# Fitting an antibody to an aromatic face of a DUF2158 protein

An arginine among aromatic residues is the most distinctive feature of this site on a DUF2158 domain-containing protein from Pseudomonadaceae. Its side chain offers both a positive charge and a long surface to pack against. The binder is an antibody Fv, numbered sequentially along each chain. All structures and binding effects described here are computed predictions, not laboratory measurements.

Target sequence: MHRFVEEKMAKVAPVPCDFILGDTVTVTNGYAVEIQGKKILGFVREIDPEFRPEAFIYLDWDCYWFPVSADKLKLEGRDLTI

Starting Fv: VH: QVQLQESGPGLVKPSETLSLTCTVSGGSVSDDDSLWGWIRQPPGKGLEWIGSIFDGEPTAYNPSLKSRVTISVDTSKNQFSLKMNSMTAADTAVYYCARRSGDIDGVKIPIYVPFFDYWGQGTLVTVSS VL: QSALTQPPSVSGAPGQRVAISCTGSSANIGYYSYVHWYQQLPRTAPKLLIYGNKRRPSGVPDRFSGSQSGTSASLVITGLQPEDEADYFCQSEDYGDFSLVFGTGTKVTVL

In silico complex, binder last:
């Protein structure tokens, strides 16, 4: 995970986005289950129009190399001290 | 050109552990953005994904097999391996190792698009007394 | 249903068009997943035919085409040739448990 975050993720979204690095979110997965307490680890570096351009947000879920779309997320909390 | 070759026993007794190895040539198990997987096919039936590994990341496993499967990588031998415990007759199948390349025809493929463009020839594993 | 649903068989005469459906769900094809297709000739390993819904690797004839809509995908073979007689499998990923799921397989018979 640490190597993937440093080498493959961007700290800022490649398109306008209401979420920022380190936000705590609830994600709705493919089974329509809401999973609470996930952190945004980063973003894809470039939008690939051929490969899921709407899914660009990385989470700390088990398969953290799979990005999701913002429409699957709800903000739980944001650390404003940083 | 990348080539994959499965090796291991063709006959396994019920309740014993299957151990298979995939030897990679013409490429490296450490190639950037490559995925490595195990897939099986019971005779005359469809394909079932067992698990896959992205270099340096945790292994993803088929949930129905996860409790008895381990996939590992040996970079010094350029190999990756499958262990499957508690074999039964239902596990009789052709076992394939496979790779997804980091790019195809000069187009970079994101790691989150998992498919397999290189396959070994397959090895039949029979579970019988 | 964990597998993608395909018809068990389709058939056509040489030169005809056949289509193979691949029906998934909102957890896979309908949840930003892509569909990939494999051709499996008798007693051989699967061969990648289509990836990312519609892309052909070099060496795959352009008479093979793929498409995706909603929770389903389709592989179309135009100008059917005798060598196209094979089993065909779709494959996607599931965003509920991150498993890779294959279709049930379709045998194409050339009449």

The arginine is target Arg52, in a loop beside Phe51. Another target loop presents Tyr64, Trp65 and Phe66. Each variant is made from, and compared with, the best design so far, called the incumbent.

## The aromatic loops and their rim

The heavy-chain swap P58A, in CDR-H2, is predicted to be tolerated. Proline packs against target Tyr64 and Trp65, while the smaller alanine reaches only Trp65, so the extra contact appears dispensable. The starting design remains the incumbent.

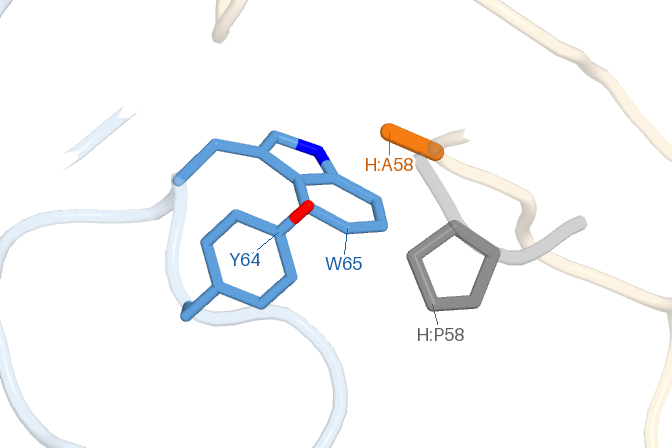
Heavy-chain P58A beside target Tyr64 and Trp65, with the old side chain gray, the new one orange and target residues blue. The close-ups each come from a single predicted structure, whose polar contacts are dashed; some don't hold up in repeat predictions, and the text doesn't count them.

With heavy-chain Y112W, in CDR-H3, the Fv is expected to be a stronger binder. Tyrosine lies against target Arg52, Phe66 and Pro67. Tryptophan keeps these contacts, reaches Val44 and adds a backbone hydrogen bond to Arg52. Its broader ring probably fills this largely nonpolar patch better, although light-chain Tyr31 loses its hold on target residues 28 to 30. This variant becomes the incumbent.

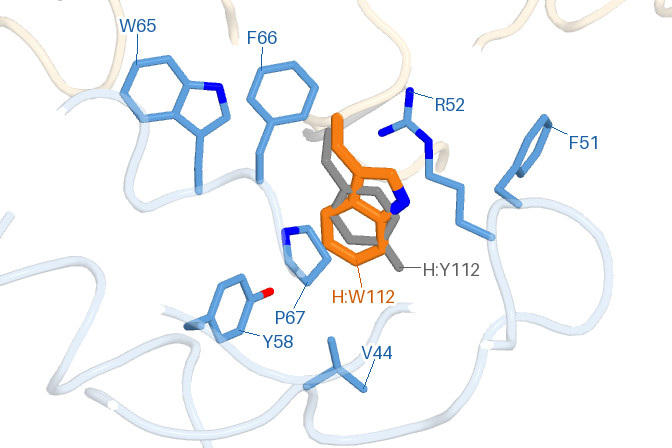
Heavy-chain Y112W among target Val44, Arg52, Phe66 and Pro67.

Light-chain D97F, in CDR-L3, makes predicted binding weaker. Aspartate both packs against target Tyr31 and hydrogen-bonds to it, whereas phenylalanine can only pack. Light-chain Tyr95 also loses a bond to the target Pro67 backbone. Added ring surface seems a poor exchange for a polar partner, and Asp97 stays.

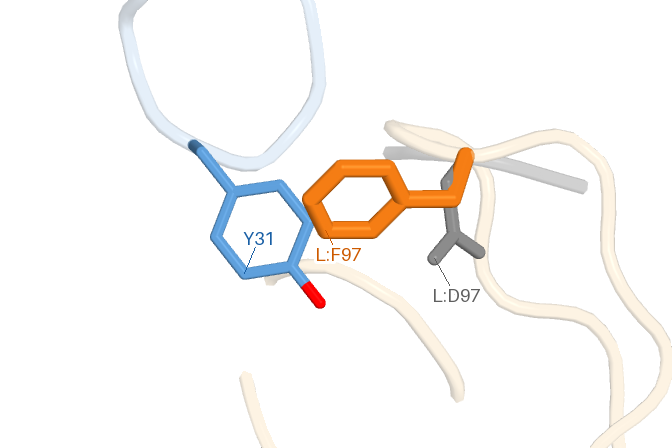
Light-chain D97F next to target Tyr31.

Heavy-chain D33T, in CDR-H1, leaves predicted binding about the same. The salt bridge to target Lys8 disappears, and threonine finds no lasting partner. The bridge may be worth little, or new contacts elsewhere, including one from heavy-chain Glu57 to target Tyr64, may compensate. The incumbent is unchanged.

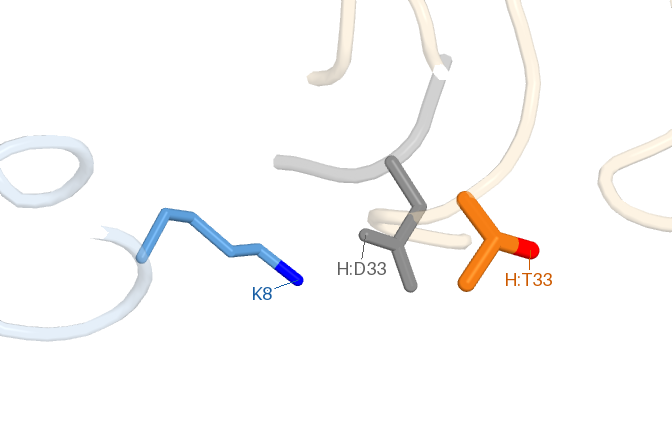
Heavy-chain D33T near target Lys8.

The model also finds heavy-chain F54M, in CDR-H2, tolerated. Phenylalanine touches target Phe4, Tyr64 and Trp65, while flexible methionine retains only Trp65. Heavy-chain Glu57 picks up the other two, perhaps covering the loss. The swap is not carried forward.

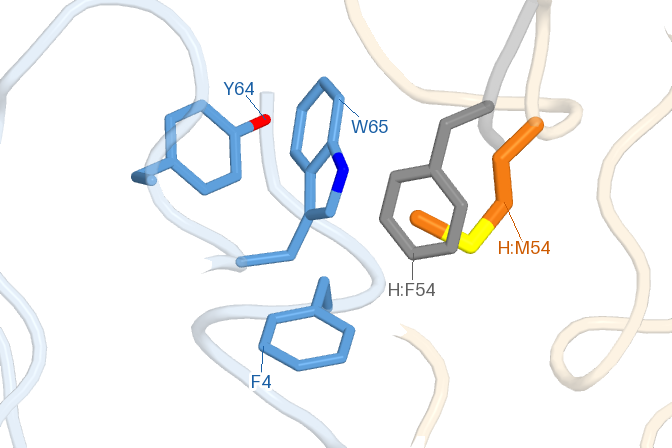
Heavy-chain F54M with target Phe4, Tyr64 and Trp65.

## CDR-L3 and the loop around target Gly30

A variant combining heavy-chain T59N in CDR-H2 with light-chain Y95H and G96Y in CDR-L3 is less likely to bind, by the model. Asn59 only grazes target Trp65, where threonine packs. His95 contacts target Phe66 but lacks tyrosine's bond to the Pro67 backbone. Tyr96 lies against target Asn29, Tyr31 and Ile35, giving up glycine's backbone hydrogen bond to Asn29. No one swap can be blamed, and all three are dropped.

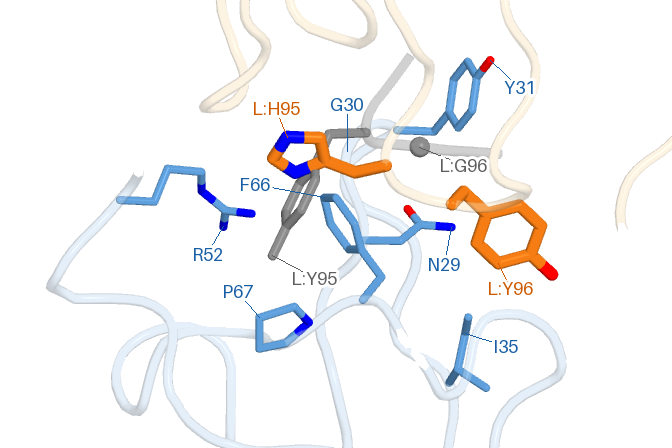
Light-chain Y95H and G96Y near target Asn29, Tyr31, Ile35, Phe66 and Pro67.

On its own, light-chain G96D is predicted to be damaging. Aspartate hydrogen-bonds to target Asn29 and packs on Tyr31, but glycine's backbone bond is gone, as is the bond from light-chain Asp97 to target Tyr31. The tyrosine variant shares both losses, suggesting that this loop sits best without a side chain at position 96. Glycine is retained.

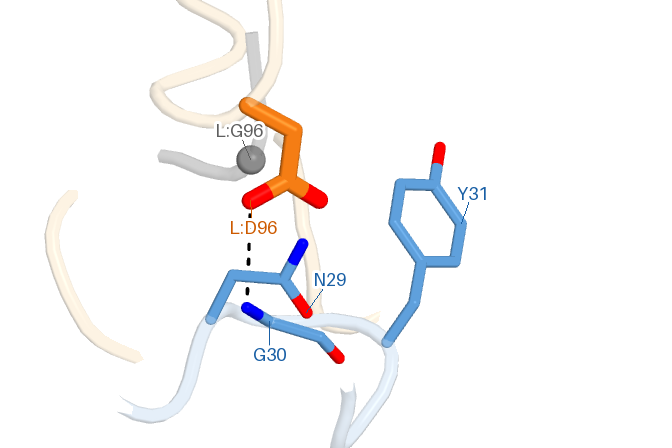
Light-chain G96D beside target Asn29, Gly30 and Tyr31.

## CDR-H3 and the light-chain contacts

Heavy-chain I111P, in CDR-H3, is predicted to be advantageous. Isoleucine packs against target Trp65 in the incumbent, while proline packs against Phe4. Proline restricts the backbone and might steady this long loop, but the contacts alone do not explain the gain. The variant becomes the incumbent despite losing the salt bridge from light-chain Glu93 to target Arg52.

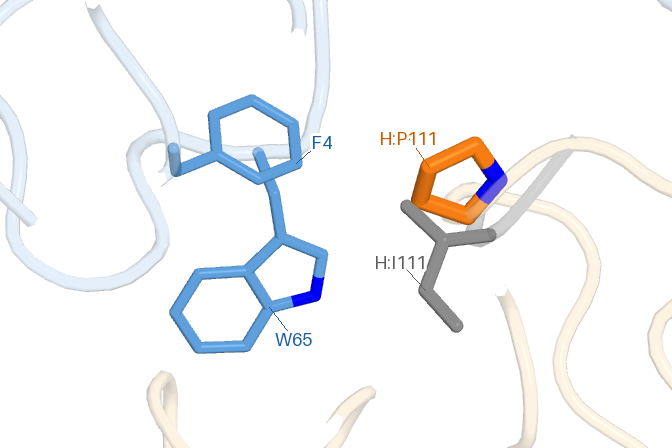
Heavy-chain I111P with target Phe4 and Trp65.

Tried on this new background, light-chain D97F is again expected to give a weaker binder. A hydrogen bond to target Tyr31 gives way to packing alone, this time with no other contact changes, which strengthens the case that the bond matters. Aspartate remains.

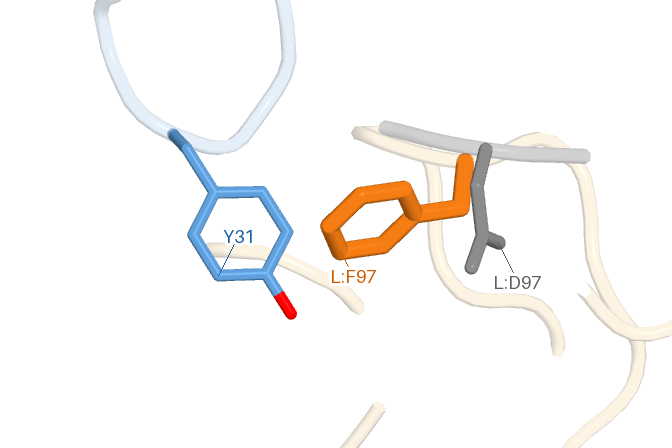
Light-chain D97F against target Tyr31.

Predicted binding is stronger when heavy-chain K108P (CDR-H3) joins light-chain Y32G (CDR-L1) and E93F (CDR-L3). Position 108 only brushes target Phe51, before and after. Gly32 surrenders tyrosine's packing on target Arg52, Glu54 and Lys72 and its hydrogen bond to Ser69, while neighboring light-chain Tyr31 gains a backbone bond to Arg52. Phe93 packs against target Phe66, which glutamate scarcely reaches.

Room for CDR-L1 to settle and a nonpolar partner for Phe66 are both plausible explanations, but no variant separates the swaps. All three pass into the incumbent.

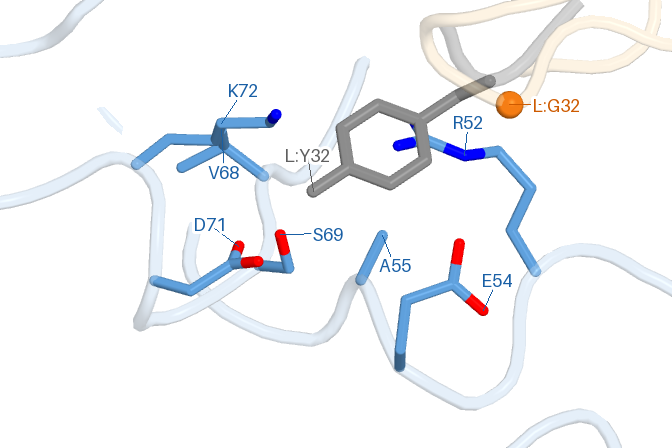
Light-chain Y32G near target Arg52, Glu54, Ser69 and Lys72.

Heavy-chain P114E, in CDR-H3, makes the Fv less likely to bind, by the model. Glutamate keeps proline's contact with target Phe66 and adds a hydrogen bond to Trp65, while heavy-chain Glu57 loses its salt bridge to target Arg3. Placing a charge among aromatic rings and freeing the backbone may cost more than the new bond returns. Pro114 stays.

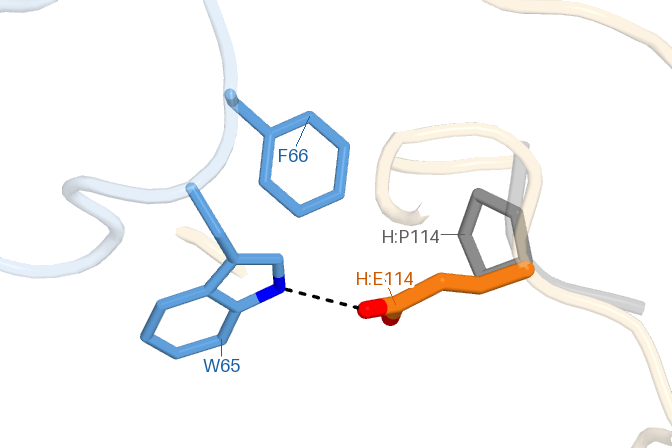
Heavy-chain P114E beside target Trp65 and Phe66.

The light-chain Y95W variant is expected to be a weaker binder. Both residues touch target Phe66 and make a backbone hydrogen bond with Gly30. Tryptophan adds packing on target Arg52 and Trp61 but loses tyrosine's hydrogen bond to Arg52. The hydroxyl, also missing from the earlier histidine variant, seems more useful than a larger ring, and tyrosine is kept.

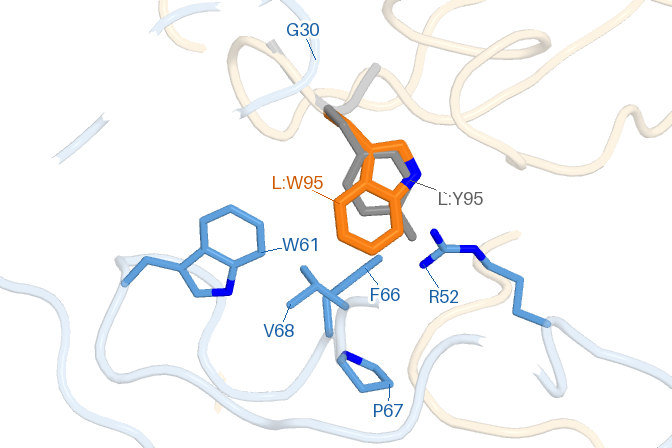
Light-chain Y95W among target Gly30, Arg52, Trp61 and Phe66.

## Contacts near target Gly30, Phe4 and Tyr31

Light-chain S26T, in CDR-L1, has no clear effect on predicted binding. Serine and threonine both just skim target Gly30, so the added methyl group probably has little to engage. The incumbent stands.

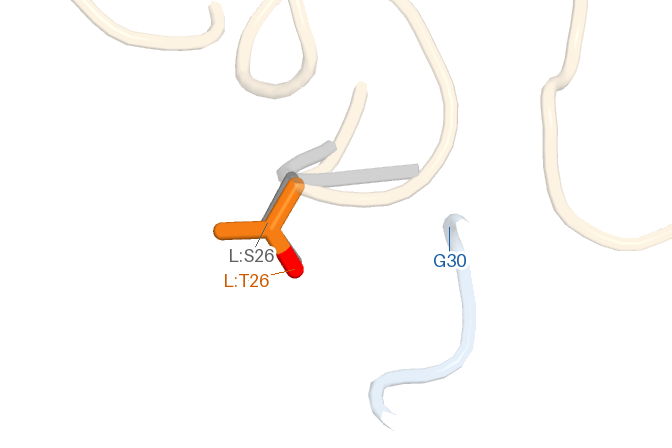
Light-chain S26T near target Gly30.

Heavy-chain P111I, which restores the original residue, is predicted to be tolerated. Either side chain now packs against target Phe4 and Trp65, while the salt bridge to Lys8 shifts from heavy-chain Asp33 to Asp32. Proline stays, but its earlier advantage appears to depend on the surrounding sequence.

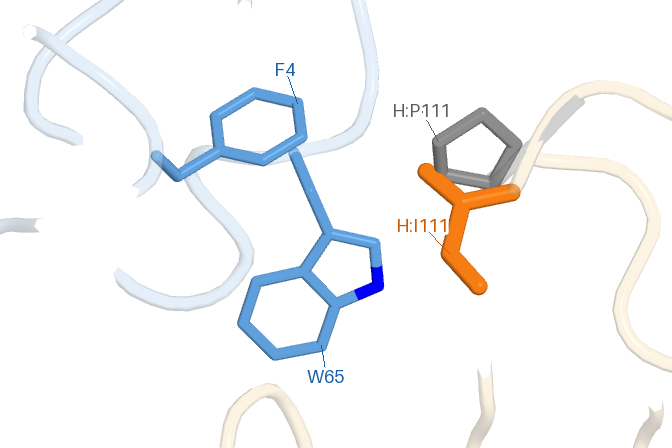
Heavy-chain P111I with target Phe4 and Trp65.

With light-chain D97N, the Fv is about as likely to bind, by the model. Asparagine preserves both the packing and the hydrogen bond with target Tyr31. Together with the phenylalanine variants, this suggests that the position needs hydrogen bonding more than negative charge. The incumbent keeps Asp97.

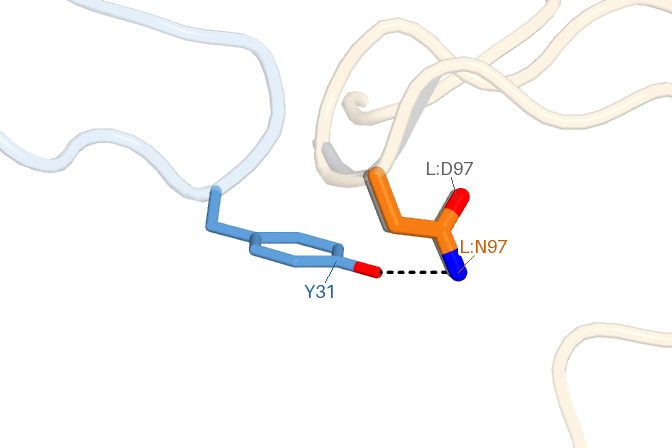
Light-chain D97N next to target Tyr31.

## What the target wants

The best design carries heavy-chain K108P, I111P and Y112W with light-chain Y32G and E93F. It is expected to be a far stronger binder than the starting Fv, and its interface is predicted with confidence.

Final Fv: VH: QVQLQESGPGLVKPSETLSLTCTVSGGSVSDDDSLWGWIRQPPGKGLEWIGSIFDGEPTAYNPSLKSRVTISVDTSKNQFSLKMNSMTAADTAVYYCARRSGDIDGVPIPPWVPFFDYWGQGTLVTVSS VL: QSALTQPPSVSGAPGQRVAISCTGSSANIGYGSYVHWYQQLPRTAPKLLIYGNKRRPSGVPDRFSGSQSGTSASLVITGLQPEDEADYFCQSFDYGDFSLVFGTGTKVTVL

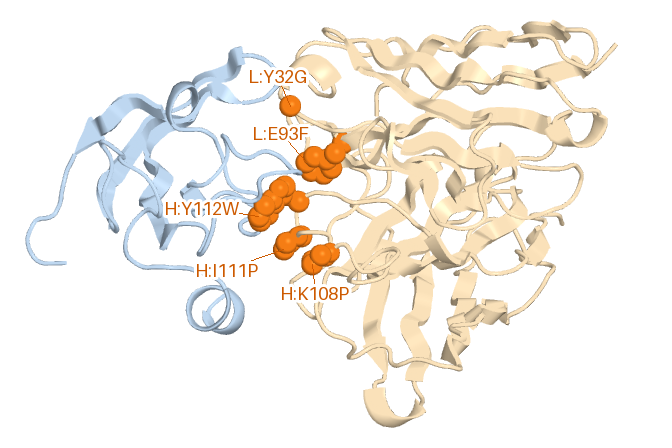
The whole final complex, with the target pale blue, the binder pale orange and side chains that differ from the start as orange spheres.

The predictions favor nonpolar cover for the target's aromatic center. Heavy-chain 112 does best with tryptophan against target Val44, Arg52, Phe66 and Pro67. Heavy-chain Ile109, Pro110 and Val113 cover target Phe51, and either proline or isoleucine at 111 meets Phe4 and Trp65. Target Phe66 is flanked by heavy-chain Pro114 and light-chain Phe93, the latter supported only together with heavy-chain Pro108 and light-chain Gly32.

Along CDR-L3, the model prefers well-placed hydrogen bonds: tyrosine at 95 for target Arg52, glycine at 96 beside Asn29, and aspartate or asparagine at 97 for Tyr31. Heavy-chain 33, 54 and 58 and light-chain 26 appear more forgiving. The predictions argue against a negative charge at heavy-chain 114, a side chain at light-chain 96, and trading a hydrogen bond for ring bulk at light-chain 95 or 97.